# Shaping a nanobody against a Paenibacillus immunity protein

The target was a CDI immunity protein domain-containing protein from Paenibacillus, possibly just one domain of it. The binder was a nanobody of 118 residues. All structures and outcomes here were computed from modeled complexes, not measured.

Target sequence: MSNENTYEKKLIDLYYFAIGDGNFIKALEKYCNGQGFGNEHIWCLFSGELEEWEEGYFGENGVCYFFDHPAVDEDVTIVLDYPTFYGYLKEASEAYLLQHSDDKDLVESRLHEIKRKFEII

Starting nanobody: QVQLVESGGGLVQAGGSLRLSCAASGSTIEDNIVGWYRQAPGKERELVAAIIVSIGLIYYADSVKGRFTISRDNAKNTVYLQMNSLKPEDTAVYYCAAYDWSSRRLYWGQGTQVTVSS

The predicted pose of the binder on its target:
């Protein structure tokens, strides 16, 4: 069902590609703290990092991904609710673990923490 | 199994140009994100450029925007990095990387050295 290679999925896959294998665990730790991760031009923010009056505010319960010009031709943003964010994160984690199986317990522990923190059912 | 083979690296004077090639086998690049990373001695590997091949969306790092161009030739199953106006700080091992959507695996080439002399 969520395996379709949609435009949204393609961009989220690019986000994880830009993070790379070397930073995947660090990204998980940031998400556990409700904090985004990325480089200067491909990155994300959690709702708790912005106040309602701030430019770029995107709602109370979600994750916003940014793909910024001039690194890409036009600015693109994607706002995901927490269940959708977690679904893509779980897919990225499975891909990571196919080639980093020694990190299985750590990754699963961080995923559990994230799921509980954002009340994802 | 996907394999990535880089070529085109070498020694060049500052201001010069090189074209890197990444030939893929075992997967069509149309199913992939393909990109170029580089790693200078003592530094972390950094993403230089990437393309979502199926939709043609391209990313460049600030340090190379306007000087480097990523492109593809689907018939040859190959992605290129044209590097113009090279600077000594571009000196690094350049790696082709591909994320194969169908297998959900990230593949790396062996790397090709680029050395830019002043």
């Amino acid at each position: 069902m969520s395996n379709e290679n949609t435009y949204e999925k393609k961009l989220i896959d690019l986000y994880y590609f830009a993070i790379g294998d070397g930073n995947f665990i660090k990204a998980l730790e940031k998400y556990c703290n409700g904090q985004g991760f990325g480089n200067e031009h491909i990155w994300c923010l959690f709702s708790g990092e912005l106040e309602e009056w701030e430019e770029g505010y995107f709602g109370e319960n979600g994750v916003c991904y940014f793909f910024d010009h001039p690194a890409v031709d036009e600015d693109v943003t994607i706002v995901l609710d927490y269940p959708t964010f977690y679904g893509y994160l779980k897919e990225a984690s499975e891909a990571y673990l196919l080639q980093h199986s020694d990190d299985k317990d750590l990754v699963e522990s961080r995923l559990h923490e994230i799921k509980r923190k954002f009340e994802i059912i | 199994q996907v394999q990535l083979v880089e070529s085109g690296g070498g020694l060049v004077q500052a201001g010069g140009s090189l074209r890197l090639s990444c030939a893929a086998s075992g997967s069509t690049i149309e199913d992939n994100i393909v990109g170029w990373y580089r790693q200078a001695p003592g530094k972390e590997r950094e993403l230089v450029a990437a393309i979502i091949v199926s939709i043609g969306l391209i990313y460049y790092a600030d340090s190379v925007k306007g000087r480097f161009t990523i492109s593809r030739d689907n018939a040859k199953n190959t992605v290129y990095l044209q590097m113009n106006s090279l600077k000594p700080e571009d000196t690094a091992v350049y790696y082709c990387a591909a994320y194969d959507w169908s297998s959900r695996r990230l593949y790396w080439g062996q790397g090709t050295q680029v050395t830019v002399s002043s």

The site included two helical stretches of the target, Y7 to A18 and E91 to Q99, along with loops near H41 and V72. Numbering runs sequentially along each chain, with no antibody scheme. Each mutant was built on the best design so far, the incumbent, and compared with it. Substitutions always refer to the binder.

## CDR3 and its neighbors

The first mutant combined I52→T, Y99→K and R104→H. In CDR2, I52 had rested against target K10 and L14. In CDR3, Y99 had covered target D13 and F17, and R104 had formed a salt bridge with target E94. This was a far weaker predicted hit than the start, and no reliable binding geometry emerged. Losing nonpolar surface and a charge pair together may have been too much.

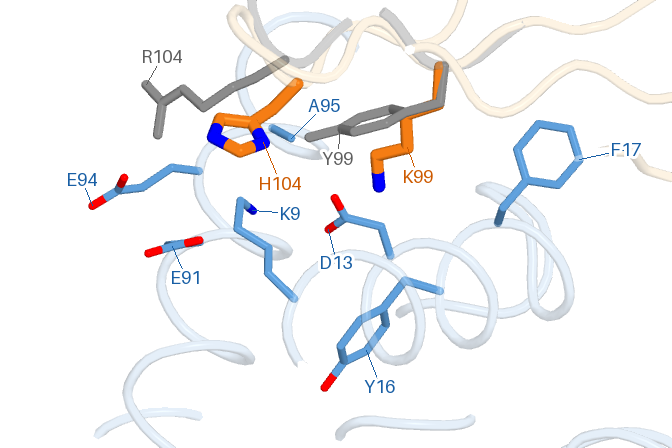
R104→H and Y99→K near target D13, F17 and E94, with old side chains in gray, new ones in orange and target residues in blue. Only one of the repeated predictions is pictured each time, with dashes for its possible hydrogen bonds; a bond that most other predictions lack is treated as absent in the text.

Next came W101→F alone. The tryptophan had lain along target N3, E4, N5 and K9, hydrogen bonding to N5. Predicted binding barely changed, and the start remained the incumbent. The smaller ring moved to target K10 and D13, while binder S54 gained a hydrogen bond to K10, apparently an even trade.

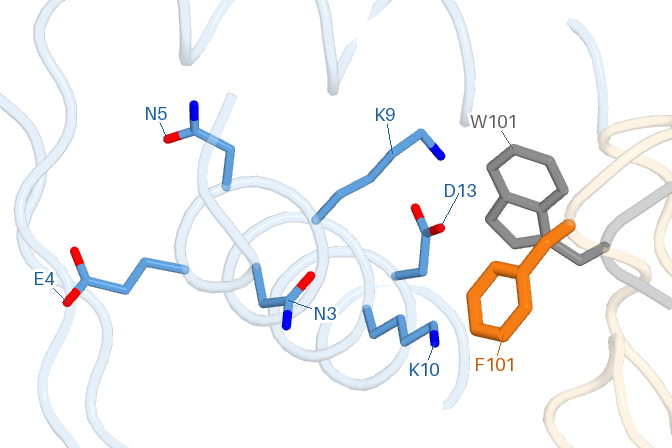
W101→F near target N5, K9, K10 and D13.

W101→F then returned alongside I58→T and R104→N. In CDR2, I58 had only grazed target A71, V72 and D73, while R104 had paired with target E94. The prediction was an improvement, and this became the incumbent. T58 hydrogen bonded to target D73 through both backbone and side chain, N104 bonded to target K9, and F101 settled as before. Since F101 alone had been neutral, the new polar contacts probably helped, though their shares could not be separated.

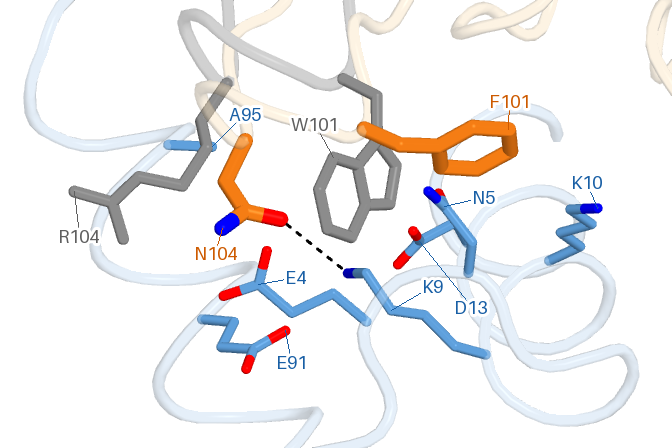
W101→F and R104→N near target K9, K10, D13 and E91.

## CDR2 and the target's loops

Four substitutions came together in I52→W, L57→H, Y59→W and L106→H. I52 had touched target K10, L11 and L14, and L57 target V72 and E74. Y59 had bonded to target N39 and leaned on I42, A71 and V72, while CDR3's L106 had met target F17 and Q99. Predicted affinity fell sharply. W52 reached target Y7 and H57 bonded to target D73, but W59 lost N39 and V72, and H106 shifted to target A95. Binder Y60 also lost its backbone bond to target A71, suggesting that the bulkier rings had displaced this edge.

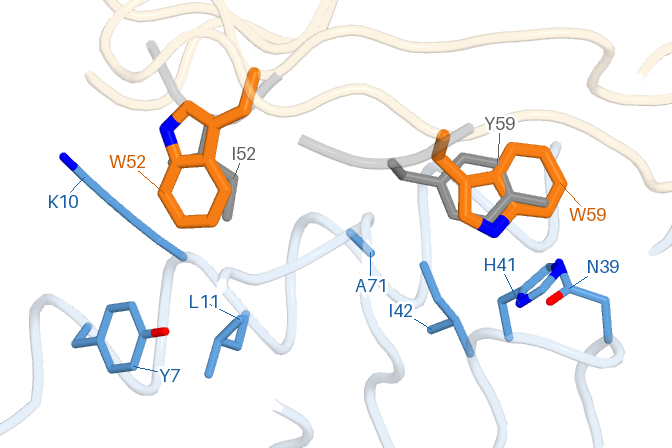
Y59→W and I52→W near target Y7, K10, N39 and A71.

Another mutant carried I52→L, G56→K, T58→K and Y59→W. I52 and Y59 had the contacts just described, G56 had brushed target D73, and T58 had hydrogen bonded to it. This was a much weaker predicted hit, with no dependable placement on the target. Lysines near an aspartate can look attractive, but here they came with the loss of a flexible glycine and two hydroxyl groups, any of which may have mattered.

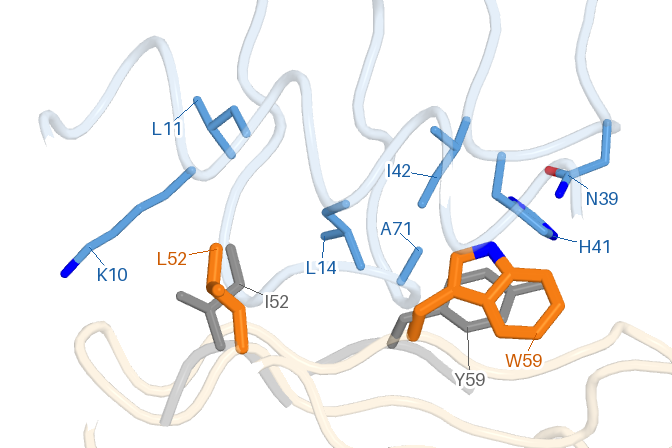
Y59→W and I52→L near target L11, L14, N39 and I42.

Consider L57→F by itself, replacing the leucine that lay against target V72 and E74. It helped predicted binding and was carried forward. The ring reached target L11, L14, F67, V72 and V76, likely filling a hydrophobic patch that leucine had only skirted. Elsewhere, binder N104 swapped target K9 for the backbone of E91.

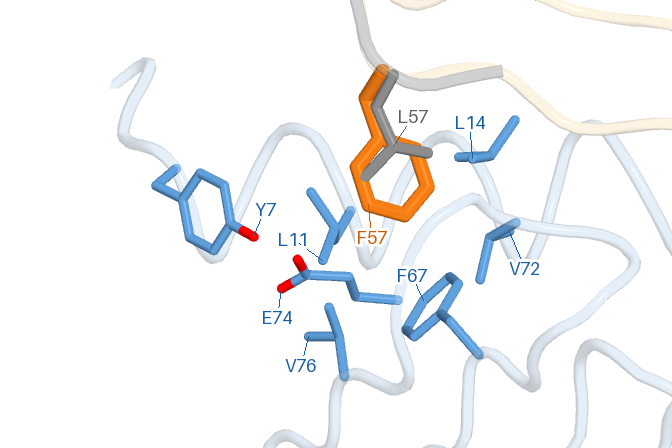
L57→F among target L11, L14, F67, V72 and V76.

## Around target F17

A50→L, Y59→H and F101→N were tried together. A50, in CDR2, had sat against target F17, Y59 against target I42, A71 and V72, and F101 against target K10 and D13. The prediction was a large regression, and the complex could not be modeled with confidence. Leucine may have crowded F17 while the two polar replacements weakened packing on either side.

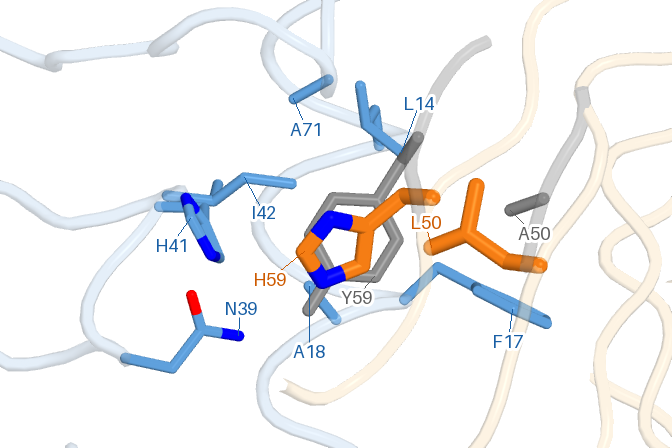
Y59→H and A50→L near target F17, A18, I42 and A71.

The next mutant brought V34→M in CDR1 and S102→E, R105→E and L106→N in CDR3. V34 had scarcely met target F17, and S102 had no lasting partner. R105 had leaned on target L98, while L106 had touched target F17 and bonded through its backbone to Q99. Predicted affinity held steady, so the incumbent stayed. M34 and E102 remained peripheral, E105 still met L98, and N106 lost F17 but kept the backbone bond. Contacts that need no particular side chain may explain the tolerance.

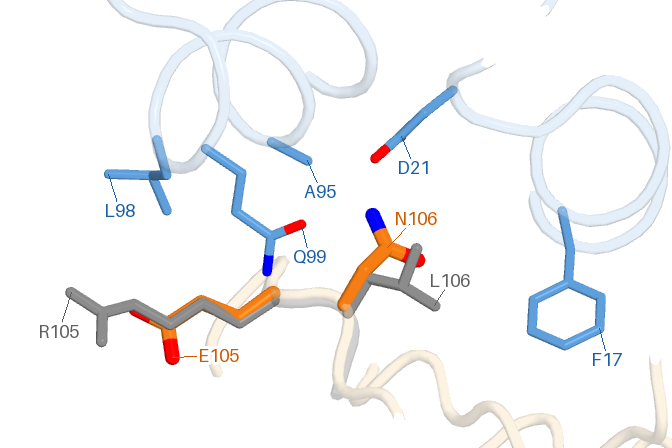
L106→N and R105→E near target F17, L98 and Q99.

S102→E was also tested alone, at that same unengaged CDR3 position. It gave a comparable predicted hit and was not kept. The glutamate found no steady partner either, so its charge presumably had little to act on.

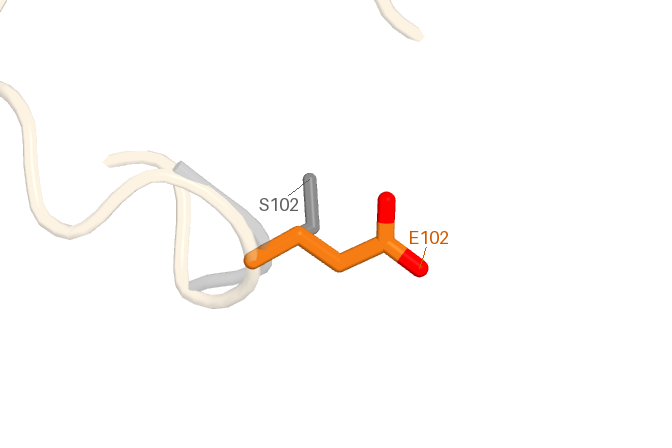
S102→E, with no target residue close enough to draw.

Then there was G35→A, which added a methyl group where a CDR1 glycine had only skimmed target F17. It hurt predicted binding badly. A35 did touch F17, but binder L47 and A50 lost their contact with that ring, and binder Y37 lost its hydrogen bond to F17's backbone. The glycine had apparently left room for F17 to sit deeply among these residues, and even a methyl pushed it out.

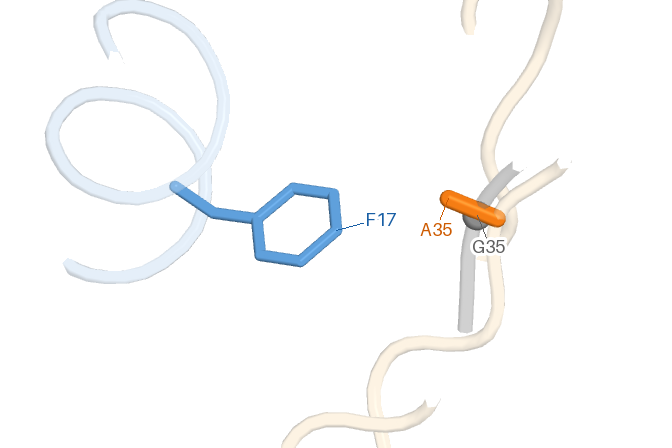
G35→A beside target F17.

## Along the target's first helix

E30→D, N32→L, I55→L and L106→N formed the next set. The CDR1 residues E30 and N32 had no stable target contact, CDR2's I55 had touched target Y7, and L106 had met target F17 and Q99. The prediction improved, and all four entered the incumbent. L55 reached target K10 as well as Y7, N106 kept only the backbone bond to Q99, and D30 and L32 stayed unengaged. Leucine's different branching may have fitted the helix better, but no mutant isolated it.

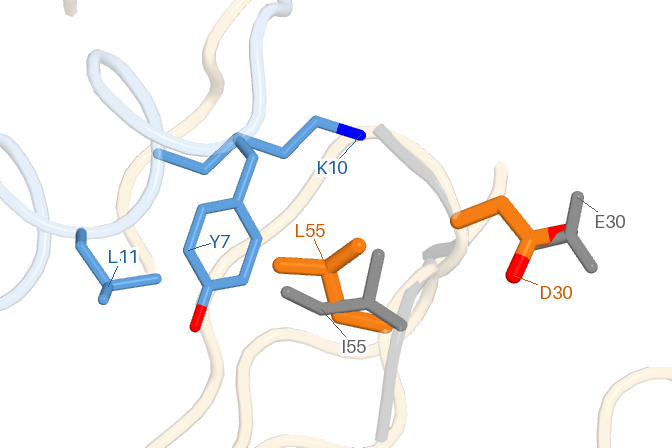
I55→L and E30→D, with target Y7, K10 and L11.

I33→L and Y99→K were then combined with two reversions, L55→I and F57→L. CDR1's I33 had spanned target D13, L14 and F17, and Y99 had covered D13 and F17. L55 had touched target Y7 and K10, and F57 target L11, L14, V72 and V76. Predicted affinity fell. L33 lost D13, I55 lost K10, and L57 kept only L11. K99 gave up F17 for a salt bridge with D13, which seemingly could not repay so much lost packing.

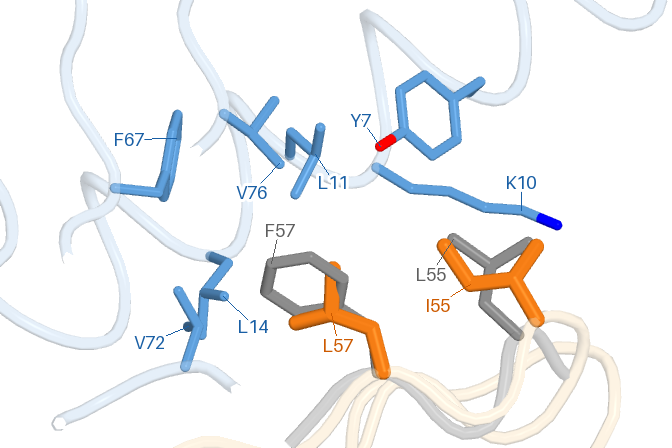
F57→L and L55→I near target Y7, K10, L11, L14 and V72.

Another mutant joined I33→M, G35→M, S54→Y and Y99→F. I33, G35 and Y99 had all bordered target F17, and CDR2's S54 had hydrogen bonded to target K10. It was a far weaker predicted hit, without a trustworthy docked structure. Given the result with alanine, methionine at position 35 was a likely culprit, though not necessarily the only one.

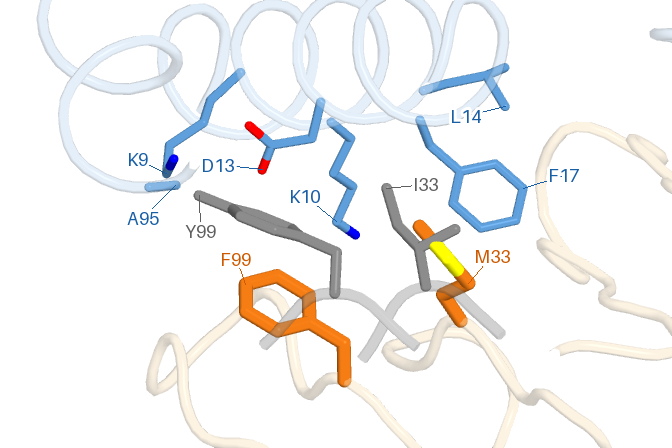
I33→M and Y99→F near target D13, L14 and F17.

## The aromatic residues and their surroundings

Take Y99→I alone, removing the ring that lay across target D13 and F17. It greatly hurt predicted binding. I99 kept F17 but lost D13, and binder N104 switched from target E91 back to K9. A short, branched side chain apparently could not span both helix residues as tyrosine had.

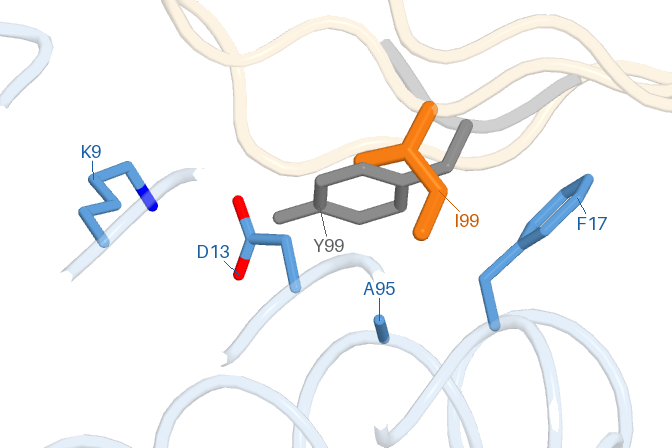
Y99→I near target K9, D13 and F17.

Next door, D100→S replaced a CDR3 aspartate with no persistent target contact. The prediction showed essentially no change, and the incumbent stayed. Serine made no lasting contact either, suggesting that this side chain contributed little to the interface.

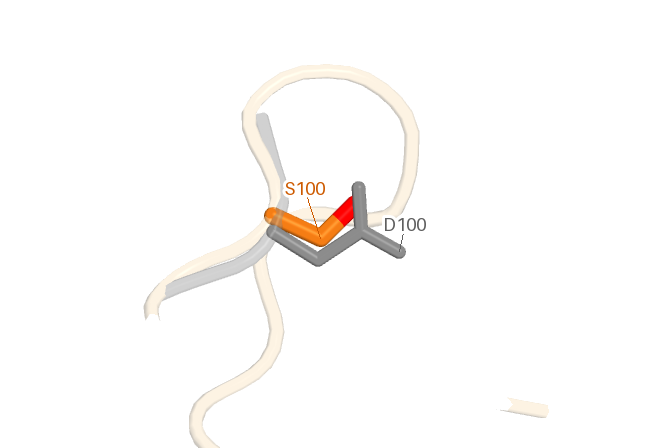
D100→S, with no target residue near enough to show.

I33→R, Y59→H, Y99→F and F101→L came as a group. I33 and Y99 had shared target D13 and F17, Y59 had bonded to target N39 and touched I42, A71 and V72, and F101 had met target K10 and D13. Predicted affinity dropped steeply, and no convincing complex formed in the model. Arginine may have been hard to accommodate beside target L14 and F17, although three aromatic residues changed too.

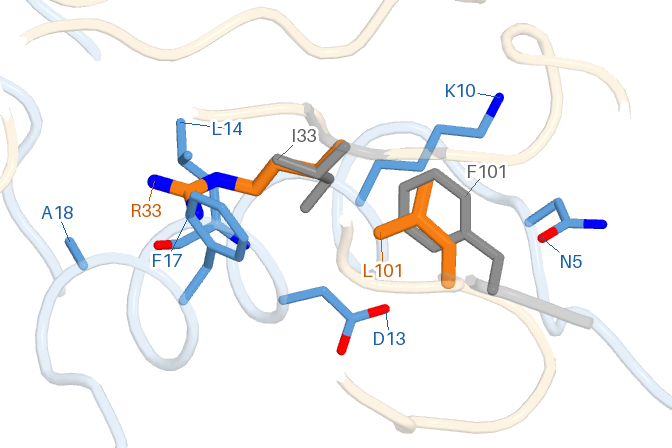
F101→L and I33→R, laid onto the earlier design's pose, near target K10, D13, L14 and F17.

The same positions then received I33→F, Y59→F, Y99→F and F101→V, again replacing residues that met the target's first helix and, for Y59, its loops. This was a much weaker predicted hit. F33 added target K10 and F99 kept both partners, but F59 lost target N39, I42 and V72, and V101 only grazed the helix. Binder Y37, L47 and A50 all lost their packing against target F17. As with A35, added bulk near that ring may have unseated it.

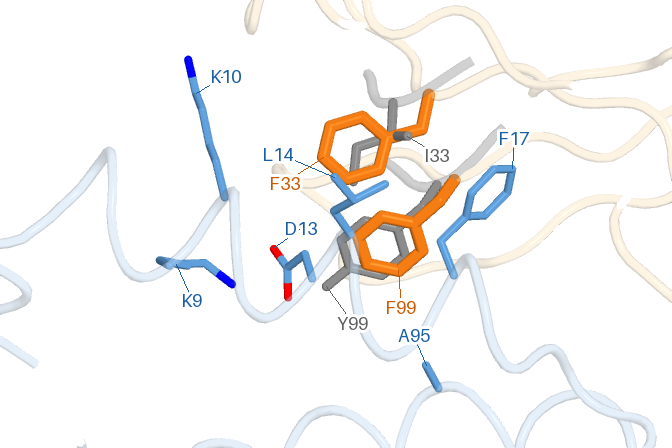
I33→F and Y99→F near target K10, D13, L14 and F17.

Now consider I33→F with I52→R and F101→H. I33 had touched target D13, L14 and F17, I52 target K10, L11 and L14, and F101 target K10 and D13. The combination severely hurt predicted binding and left the binder's position uncertain. Arginine would have put a positive charge beside a lysine and two leucines, a plausible mismatch, but its effect was not isolated.

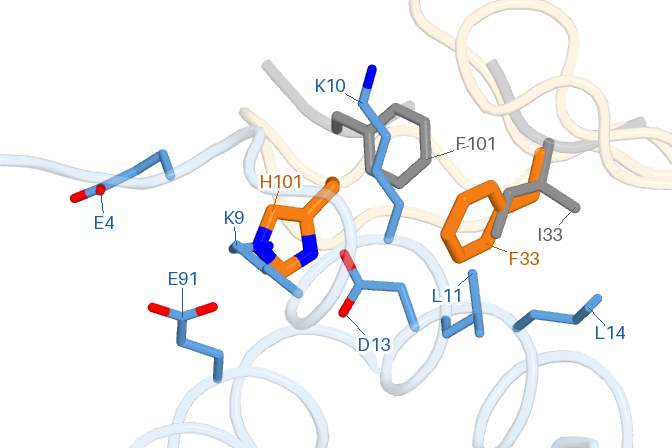
F101→H and I33→F, laid onto the earlier design's pose, near target K10, L11, D13 and L14.

## The whole interface

The best design carried E30→D, N32→L, I55→L, L57→F, I58→T, W101→F, R104→N and L106→N. It was predicted to bind far better than the start, with a confidently modeled interface.

Final nanobody: QVQLVESGGGLVQAGGSLRLSCAASGSTIDDLIVGWYRQAPGKERELVAAIIVSLGFTYYADSVKGRFTISRDNAKNTVYLQMNSLKPEDTAVYYCAAYDFSSNRNYWGQGTQVTVSS

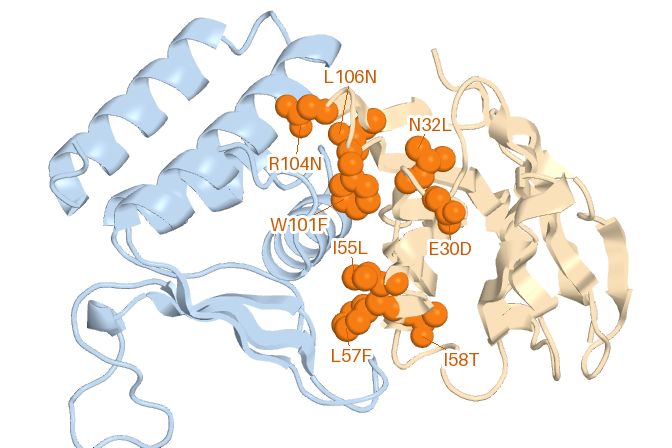
The final complex, with the target in pale blue, the binder in pale orange and side chains that differ from the start as orange spheres.

The predictions favored a snug seat for target F17, built from binder I33, Y37, L47, A50, A97 and Y99. That meant keeping glycine at 35 and a tyrosine at 99 that also reached target D13. Next to this seat, they favored phenylalanine at binder position 57, against target L11, L14, V72 and V76. Aliphatic I52 and L55 covered the neighboring helix surface, where either phenylalanine or tryptophan served at binder position 101.

Around the edge, the favored design used hydrogen bonds: binder S54 to target K10, Y59 to target N39, Y60's backbone to target A71, N104 to target E91's backbone, and N106's backbone to target Q99. T58 arrived with a predicted gain, but its bonds to target D73 were not evident in the final model. Binder positions 100 and 102 tolerated the polar swaps tried.

Above all, the predictions argued against crowding target F17, shortening binder Y99 to isoleucine, or trading nonpolar packing for charge. Every mutant that altered binder I33, I52 or Y59 also fared worse, although always in company with other substitutions.